Interviewer: A tryptophan in a loop stands out on the surface of interest in our target, a SnoaL-like domain-containing protein from Pseudonocardiaceae.

The target's sequence is: MTATPETWIGRYYELCGAKDIDRAMEFWAPEGVLRFANFDPLVGRELIHSTLSELVNSWVKETHTLLNLWELTGGLVAFEMDVAFDRHDGQHVSVPGAAVCRVDGERFLEQRIYVDMAPVFAATAGV

The starting binder, a nanobody, is: DVQLQASGGGSVQAGGSLRLSCVASQNLSKGTFLGWYRQVPGSQRERVALIIARLTEYAGSVEGRFTISRDNAKNSIYLQMNNLKPEDSAVYYCRAQFFPAYWGQGTQVTVSS

Folding the sequences together gives this model.
């Protein structure tokens, strides 16, 4: 019996929050595409792997809380989440996010993440 | 505290290229949010390019013409500017986000018709 999207997507984000990107890559198809916020897309699991392994160093800790998830036809899954960040300056910032994914089994073919990262990256000291 | 030294500006004819450099006084960590901004007199600073890890983002007006990059061994970030236009004329500032953010002193780019 295969795991539900709530279960395996939740597991994926738990691994990302633990900075275990090596294991998180098991949930990506080899030719997967990650579209994160307004950044240019990352094409291919190898590039996603190396990029996320570096990105997790931008903060002390991140925690994902999966809120709502909708399974649609054609291998589409949409969901909402809250993402909490513990910054290196000691501040705690939470932002809402949403994603629309194409999946095959327990693997992302594409993950489109809609999130406003400005509060997370904001320079509190001004210009 | 981090100090950033920007260089590589100058005067160039439209269609030309310039490469801006920004050297940090200490190592730029992989998680550091780095960028190039530009400003003309009387306007707010405009974000031109952004890099964090291998993720890049560009202002629409420069996409396809400008490339941001970093060299961790040299504690540097770069902006390769190709096919320059007169509207690209500005003072260009590099920025590094270490919480707090640090800015370079700026380097002037002037593109003539």
């Amino acid at each position: 019996m295969t795991a539900t999207p709530e279960t395996w997507i939740g597991r994926y984000y738990e691994l990302c929050g633990a900075k275990d990107i090596d294991r998180a890559m098991e949930f990506w198809a080899p030719e997967g595409v990650l579209r994160f916020a307004n950044f240019d897309p990352l094409v291919g699991r190898e590039l996603i792997h190396s990029t996320l392994s570096e990105l997790v160093n931008s903060w002390v800790k991140e925690t994902h809380t999966l809120l709502n998830l909708w399974e649609l036809t054609g291998g589409l899954v949409a969901f909402e989440m809250d993402v909490a960040f513990d910054r290196h300056d000691g501040q705690h910032v939470s932002v809402p996010g949403a994603a629309v994914c194409r999946v095959d089994g327990e693997r992302f073919l594409e993950q489109r993440i809609y999130v406003d990262m400005a509060p997370v990256f904001a320079a509190t000291a001004g210009v | 505290d981090v100090q950033l030294q920007a260089s590589g500006g100058g005067s160039v004819q439209a269609g030309g290229s310039l490469r801006l450099s920004c050297v940090a006084s200490q190592n730029l960590s992989k998680g550091t949010f780095l960028g190039w901004y530009r400003q003309v007199p009387g306007s707010q600073r405009e974000r031109v390019a952004l890099i964090i890890a291998r993720l890049t983002e560009y202002a629409g007006s420069v996409e396809g013409r400008f490339t941001i990059s970093r060299d961790n061994a040299k504690n540097s970030i770069y902006l390769q500017m190709n096919n320059l236009k007169p509207e690209d004329s500005a003072v260009y500032y590099c920025r590094a986000q270490f919480f707090p953010a640090y800015w370079g002193q700026g380097t002037q780019v002037t593109v003539s018709s």

How are edits to it judged?

Designer: Structures and binding changes alike are computed, with nothing measured at the bench. Each mutant is compared with the baseline, the best design so far. Numbering runs sequentially along each chain, without an antibody scheme.

Interviewer: Is changing the binder's leucine 50 to arginine, in CDR2, tolerated without loss of affinity?

Designer: No, predicted affinity falls. A charge replaces a hydrophobic side chain, but neither the start nor this mutant has a reliable placement on the target, so no contact explains it.

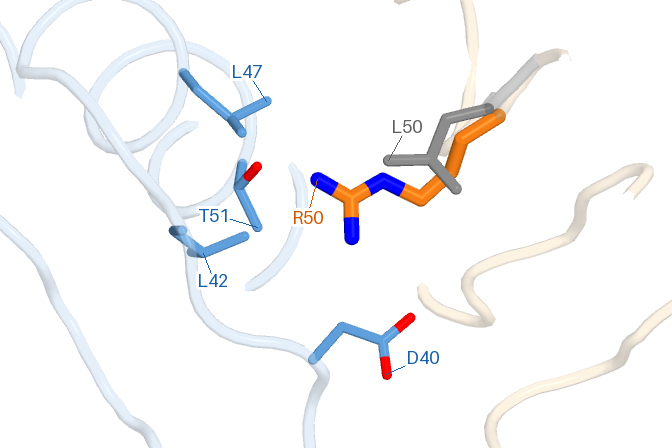
Leucine 50 to arginine near target Asp40, Leu42, Leu47 and Thr51, overlaid on the new pose, with the old side chain gray, the new orange and target residues blue. These views use one predicted model apiece and draw its polar contacts as dashes; the text goes by what most predictions agree on, which may be fewer bonds.

Interviewer: True or false: glycine 31 to asparagine in CDR1, with leucine 50 to tyrosine, changes binding very little.

Designer: False; modelled binding deteriorates. Both edits add bulk and polarity, but the docking remains uncertain and their effects cannot be separated.

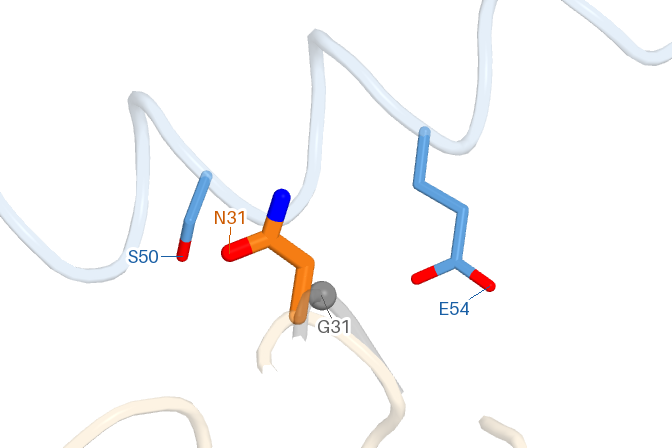
Glycine 31 to asparagine, overlaid on the new pose, near target Ser50 and Glu54.

Interviewer: Arginine 54 to histidine, in CDR2: stronger or weaker?

Designer: Weaker, by prediction. A long cation becomes a mostly neutral ring, with no trustworthy pose to show why that matters.

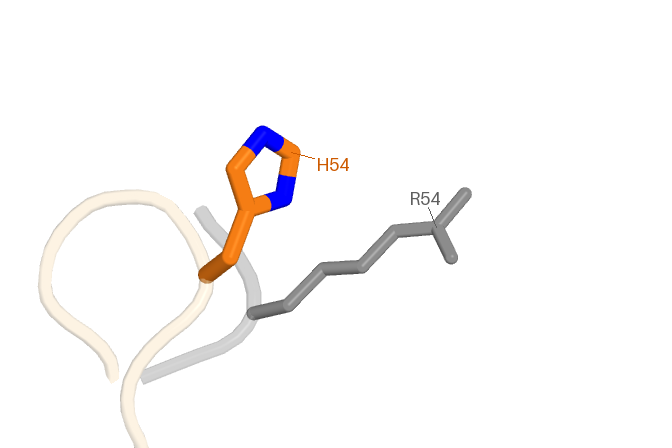
Arginine 54 to histidine, overlaid on the new pose, with no target residue nearby.

Interviewer: Is phenylalanine 99 to valine, in CDR3, tolerated?

Designer: No, computed affinity drops. Valine offers less surface than the aromatic ring, though any partners on the target remain unresolved.

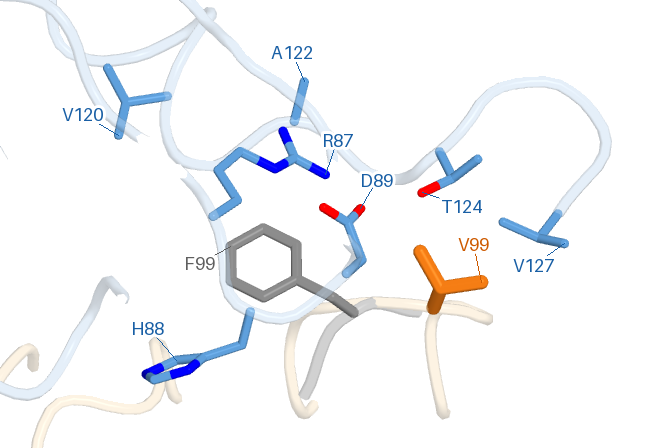
Phenylalanine 99 to valine near target Arg87, Asp89 and Val120.

Interviewer: True or false: arginine 54 to glycine makes little difference.

Designer: False; predicted binding worsens. Both replacements here give up length and charge, so either may matter, but there are no dependable contacts to confirm it.

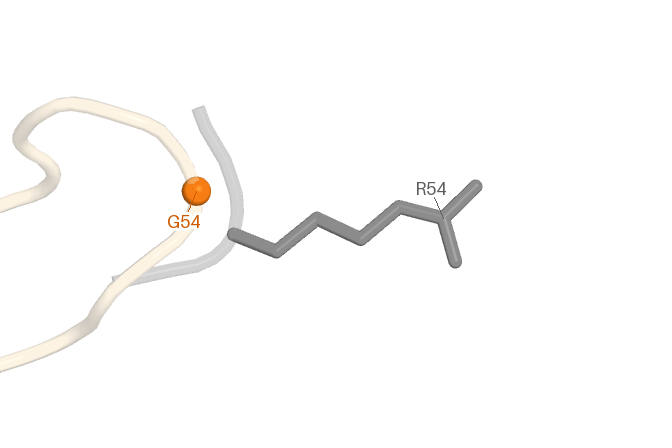
Arginine 54 to glycine, overlaid on the new pose, with no target residue nearby.

Interviewer: Phenylalanine 33 to tyrosine, in CDR1: stronger or weaker?

Designer: Neither; the predictions are about equal. The added hydroxyl leaves the placement unsettled, and the start remains the baseline.

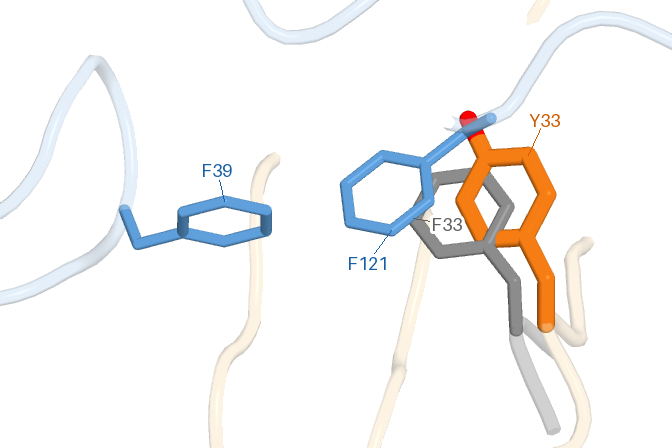
Phenylalanine 33 to tyrosine near target Phe39 and Phe121.

Interviewer: Is isoleucine 52 to tryptophan in CDR2, with phenylalanine 98 to arginine in CDR3, tolerated?

Designer: Yes, and predicted affinity even improves greatly. A well-defined pose appears. Binder Trp52 nestles among target Phe36, Phe39, Leu55, Trp59, Met117 and Phe121, and both touches and hydrogen-bonds to target Ser58. A broad ring with a hydrogen-bond donor plausibly suits this hydrophobic patch and its polar edge. Binder Arg98 makes no lasting target contact, but neither edit is tested alone, so the credit belongs to the pair. Both enter the baseline.

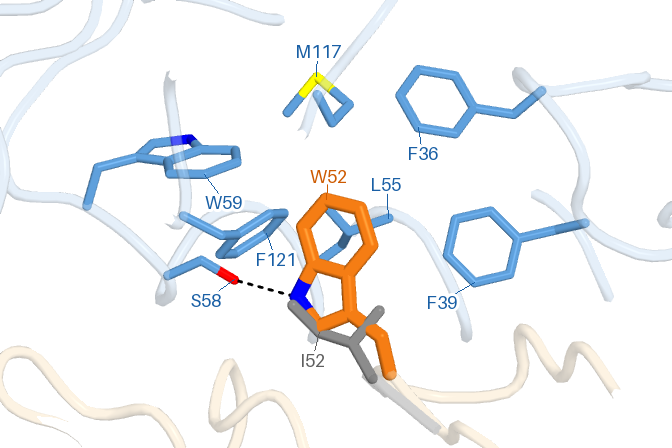
Isoleucine 52 to tryptophan among target Phe36, Phe39, Ser58, Trp59 and Phe121.

Interviewer: True or false: tyrosine 58 to arginine, in CDR2, changes binding very little.

Designer: False; modelled binding improves by a wide margin. The tyrosine has no consistent target partner, whereas arginine forms a salt bridge with target Asp40. Binder Glu63 also stops sitting close to that aspartate, so an attraction seems to replace a repulsion. This mutant becomes the baseline.

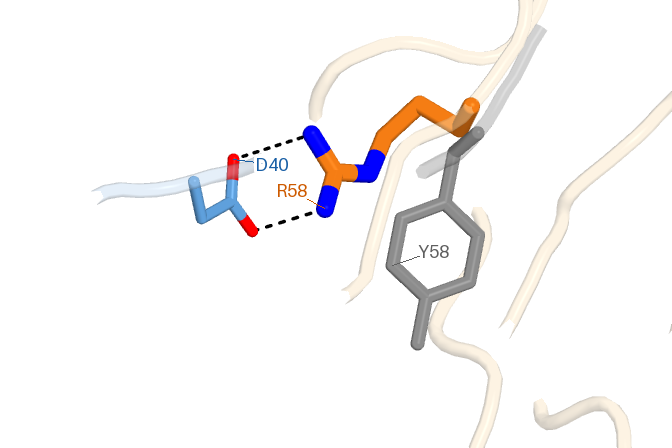
Tyrosine 58 to arginine beside target Asp40.

Interviewer: Arginine 58 to lysine: stronger or weaker?

Designer: Weaker, as computed. Lysine keeps the bridge to target Asp40, while binder Arg54 gains one to target Glu54 and binder Glu57 meets target Asn38. Those contacts don't explain the decline. Perhaps arginine's flat, forked tip holds a carboxylate better. Arginine stays.

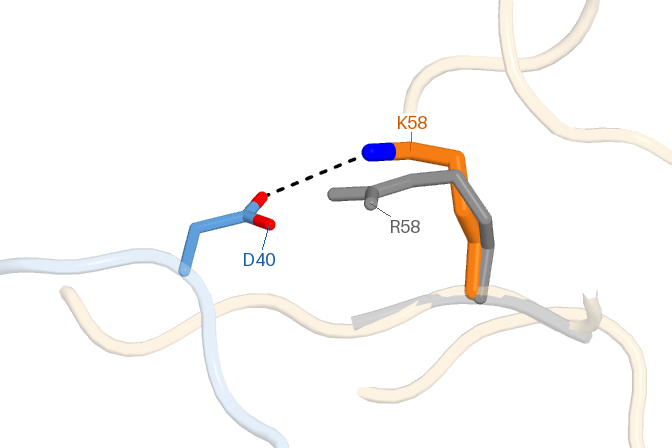
Arginine 58 to lysine beside target Asp40.

Interviewer: Is alanine 53 to asparagine, in CDR2, tolerated?

Designer: No, predicted affinity falls sharply. The alanine rests against Glu54 and Leu55 on a target helix, and with asparagine the pose becomes uncertain. There is probably too little room for a larger, polar group.

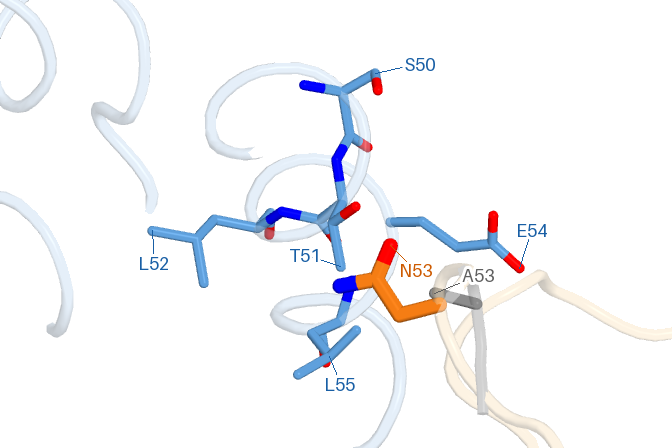
Alanine 53 to asparagine, overlaid on the earlier pose, near target Thr51, Glu54 and Leu55.

Interviewer: True or false: lysine 30 to serine in CDR1, with leucine 55 to phenylalanine in CDR2, matters very little.

Designer: False; computed binding deteriorates severely. In the baseline, binder Lys30 only grazes target Glu54 and Asn57, while binder Leu55 fits against target Phe36, Phe39, Leu42 and Leu55. The mutant has no reliable placement. Crowding by the rigid ring is plausible, though this pair alone cannot assign blame. Neither edit is kept.

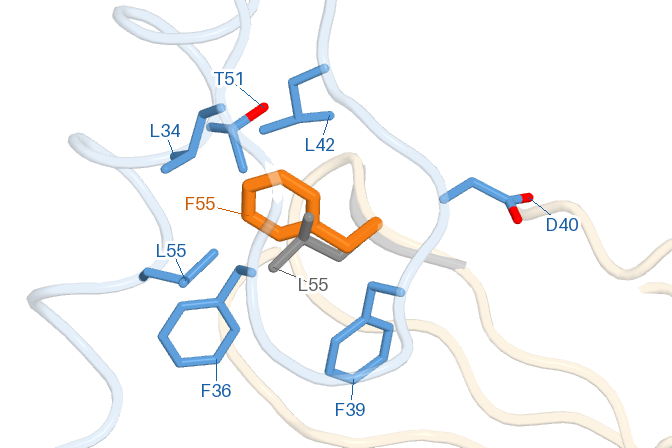
Leucine 55 to phenylalanine, overlaid on the earlier pose, near target Phe36, Phe39 and Leu42.

Interviewer: Phenylalanine 99 to tryptophan: stronger or weaker?

Designer: Neither; predicted binding is about equal. Both rings lie against target Arg87, Asp89 and Phe121. Tryptophan also reaches target His88 and hydrogen-bonds to the backbone of target Ala122, without evident benefit. The spot seems to accept either aromatic, and the baseline keeps phenylalanine.

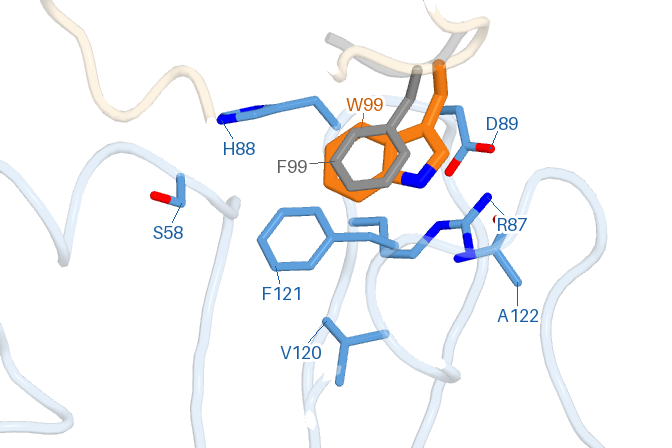
Phenylalanine 99 to tryptophan near target Arg87, His88, Asp89, Phe121 and Ala122.

Interviewer: Is arginine 58 to asparagine, with glutamine 97 to tyrosine in CDR3, tolerated?

Designer: No, much of the modelled affinity is lost. The short, neutral asparagine gives up the bridge to target Asp40. Binder Gln97 leans on target Phe121 and hydrogen-bonds to its backbone, whereas tyrosine merely brushes it. Either loss could be responsible, and a new contact between binder Glu57 and target Asn38 does not compensate.

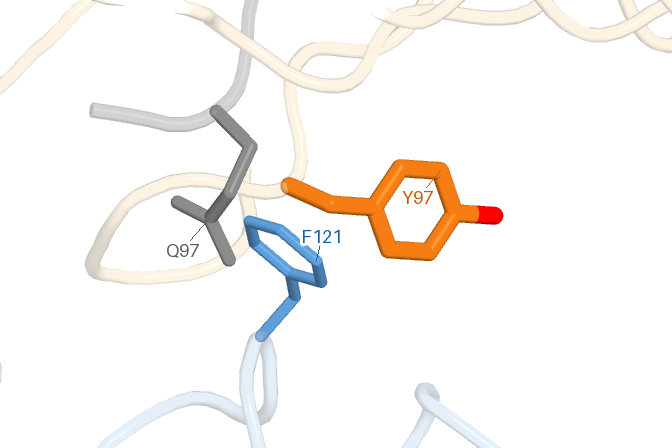
Glutamine 97 to tyrosine beside target Phe121.

Interviewer: True or false: leucine 55 to arginine leaves binding much as it is.

Designer: False; predicted binding is far poorer, and the pose is no longer dependable. The edit would put a charge where leucine meets target Phe36, Phe39 and Leu42, which probably cannot repay the cost of stripping away its water.

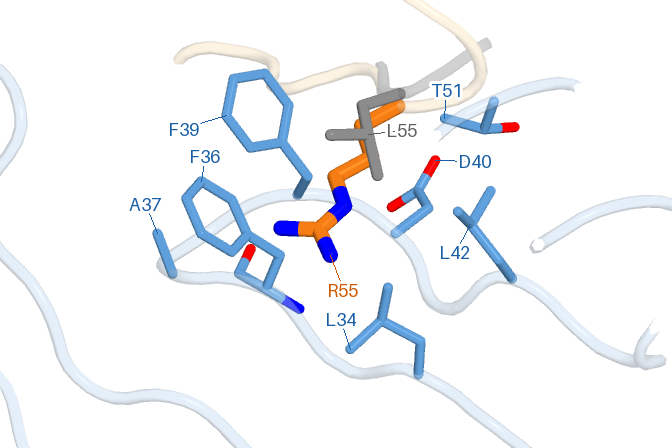
Leucine 55 to arginine, overlaid on the earlier pose, near target Phe36, Phe39 and Leu42.

Interviewer: Glutamine 97 to proline: stronger or weaker?

Designer: Much weaker, by prediction. Proline cannot donate the hydrogen bond to target Phe121 and only skims that residue, Ala122 and Ala123. Binder Ala53, Arg54 and Phe99 also lose their packing on target Glu54, Leu47 and Phe121 respectively, suggesting that a constrained CDR3 disturbs the wider fit.

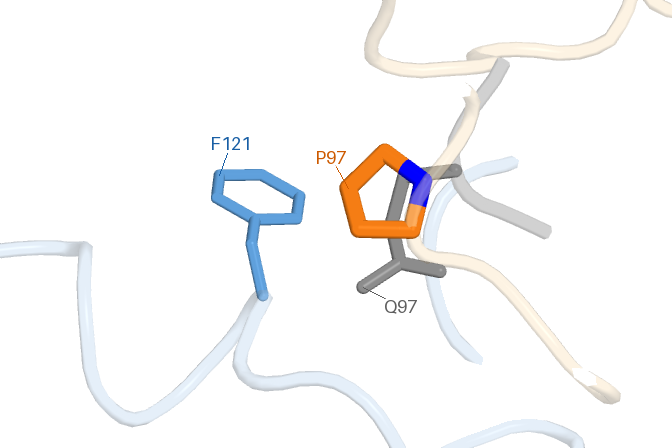
Glutamine 97 to proline beside target Phe121.

Interviewer: Is lysine 30 to serine tolerated by itself?

Designer: Yes, with computed affinity about unchanged. Lysine's glancing contacts become packing on target Glu54 and hydrogen bonds to its backbone and to target Asn57. Binder Arg54 meets target Ser50 and takes over from binder Arg70 in bridging to target Glu54. These shifts seem to balance, so lysine stays. The result also points to phenylalanine at binder position 55 as the trouble in the earlier pair.

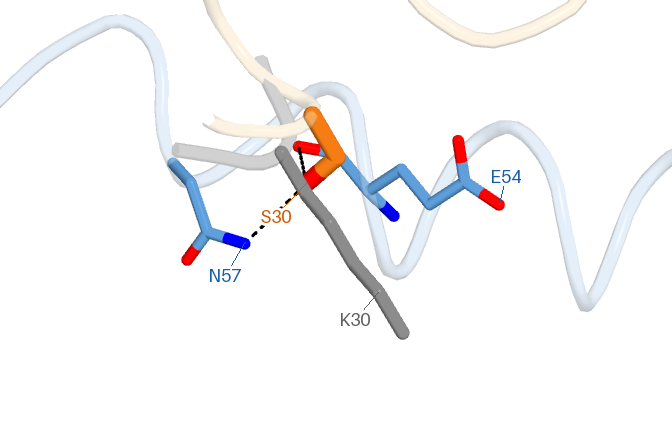
Lysine 30 to serine near target Glu54 and Asn57.

Interviewer: True or false: glycine 31 to leucine has little effect.

Designer: False; modelled binding declines steeply. The glycine's backbone hydrogen-bonds to target Ser58, while leucine finds no stable partner. The pose shifts, and binder Phe33, Arg54 and Leu55 come away from target Phe39, Leu47 and Phe36 respectively. Glycine's small size or flexibility probably permits the close approach.

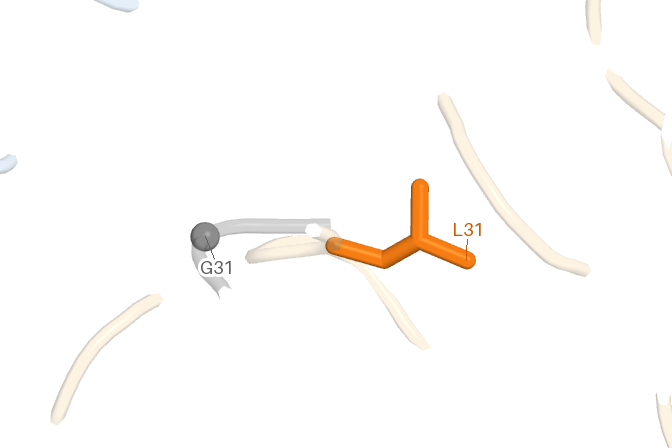
Glycine 31 to leucine, overlaid on the new pose, with no target residue nearby.

Interviewer: Phenylalanine 33 to leucine: stronger or weaker?

Designer: Stronger, in the prediction. The ring touches target Phe39 and Phe121, and leucine keeps only the latter, so the contacts don't explain the gain. A smaller hydrophobic side chain may let its neighbours settle better. This edit joins the baseline.

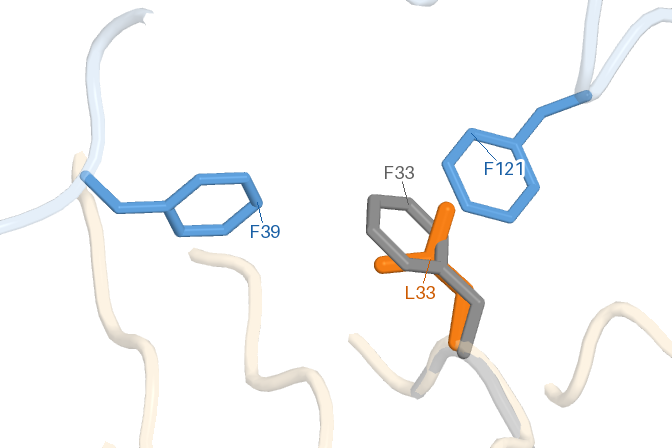
Phenylalanine 33 to leucine near target Phe39 and Phe121.

Interviewer: Is returning arginine 58 to tyrosine tolerated?

Designer: No, predicted affinity drops. Tyrosine hardly reaches target Asp40, binder Glu63 again sits near that like charge, and binder Arg70 loses its bridge to target Glu54. Binder Glu57 gains contact with target Asn38, but charge pairing appears to matter more. Arginine stays.

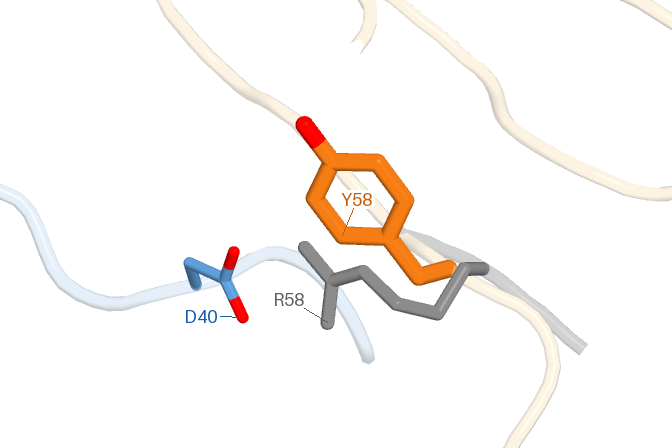
Arginine 58 to tyrosine beside target Asp40.

Interviewer: Which design comes out best overall?

Designer: The one combining phenylalanine 33 to leucine, isoleucine 52 to tryptophan, tyrosine 58 to arginine and phenylalanine 98 to arginine. It is predicted to bind far better than the start, with a confidently modelled interface.

Its sequence is: DVQLQASGGGSVQAGGSLRLSCVASQNLSKGTLLGWYRQVPGSQRERVALIWARLTERAGSVEGRFTISRDNAKNSIYLQMNNLKPEDSAVYYCRAQRFPAYWGQGTQVTVSS

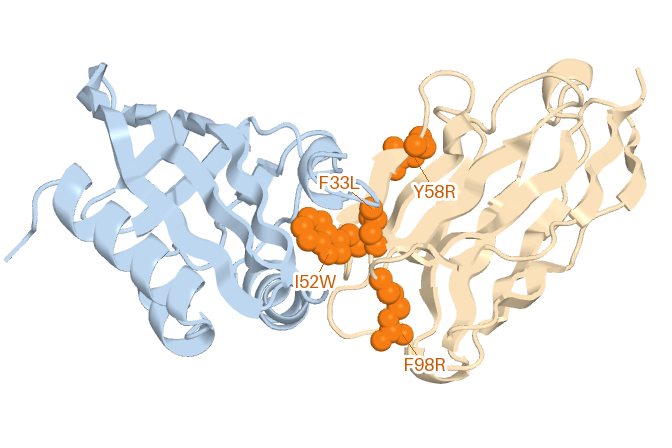
The whole final complex, with the target pale blue, the binder pale orange and side chains that differ from the start as orange spheres.

Interviewer: So what does this target want from a binder?

Designer: The predictions favor an interface built around the binder's CDR2: Trp52 against the aromatic patch, a small Ala53 against the helix, an aliphatic Leu55 alongside, and Arg58 paired with target Asp40. Binder Thr56 also hydrogen-bonds to that aspartate, and framework Arg70 pairs with target Glu54, though neither is tested by an edit.

Around that core, they favor binder Gly31 for a close backbone approach, Leu33 against target Phe121, Gln97 to hydrogen-bond to that residue's backbone, and an aromatic ring at binder position 99. On the binder, they disfavor added bulk at 31 or 53, phenylalanine or arginine at 55, proline at 97, and giving up arginine at 58, even for lysine.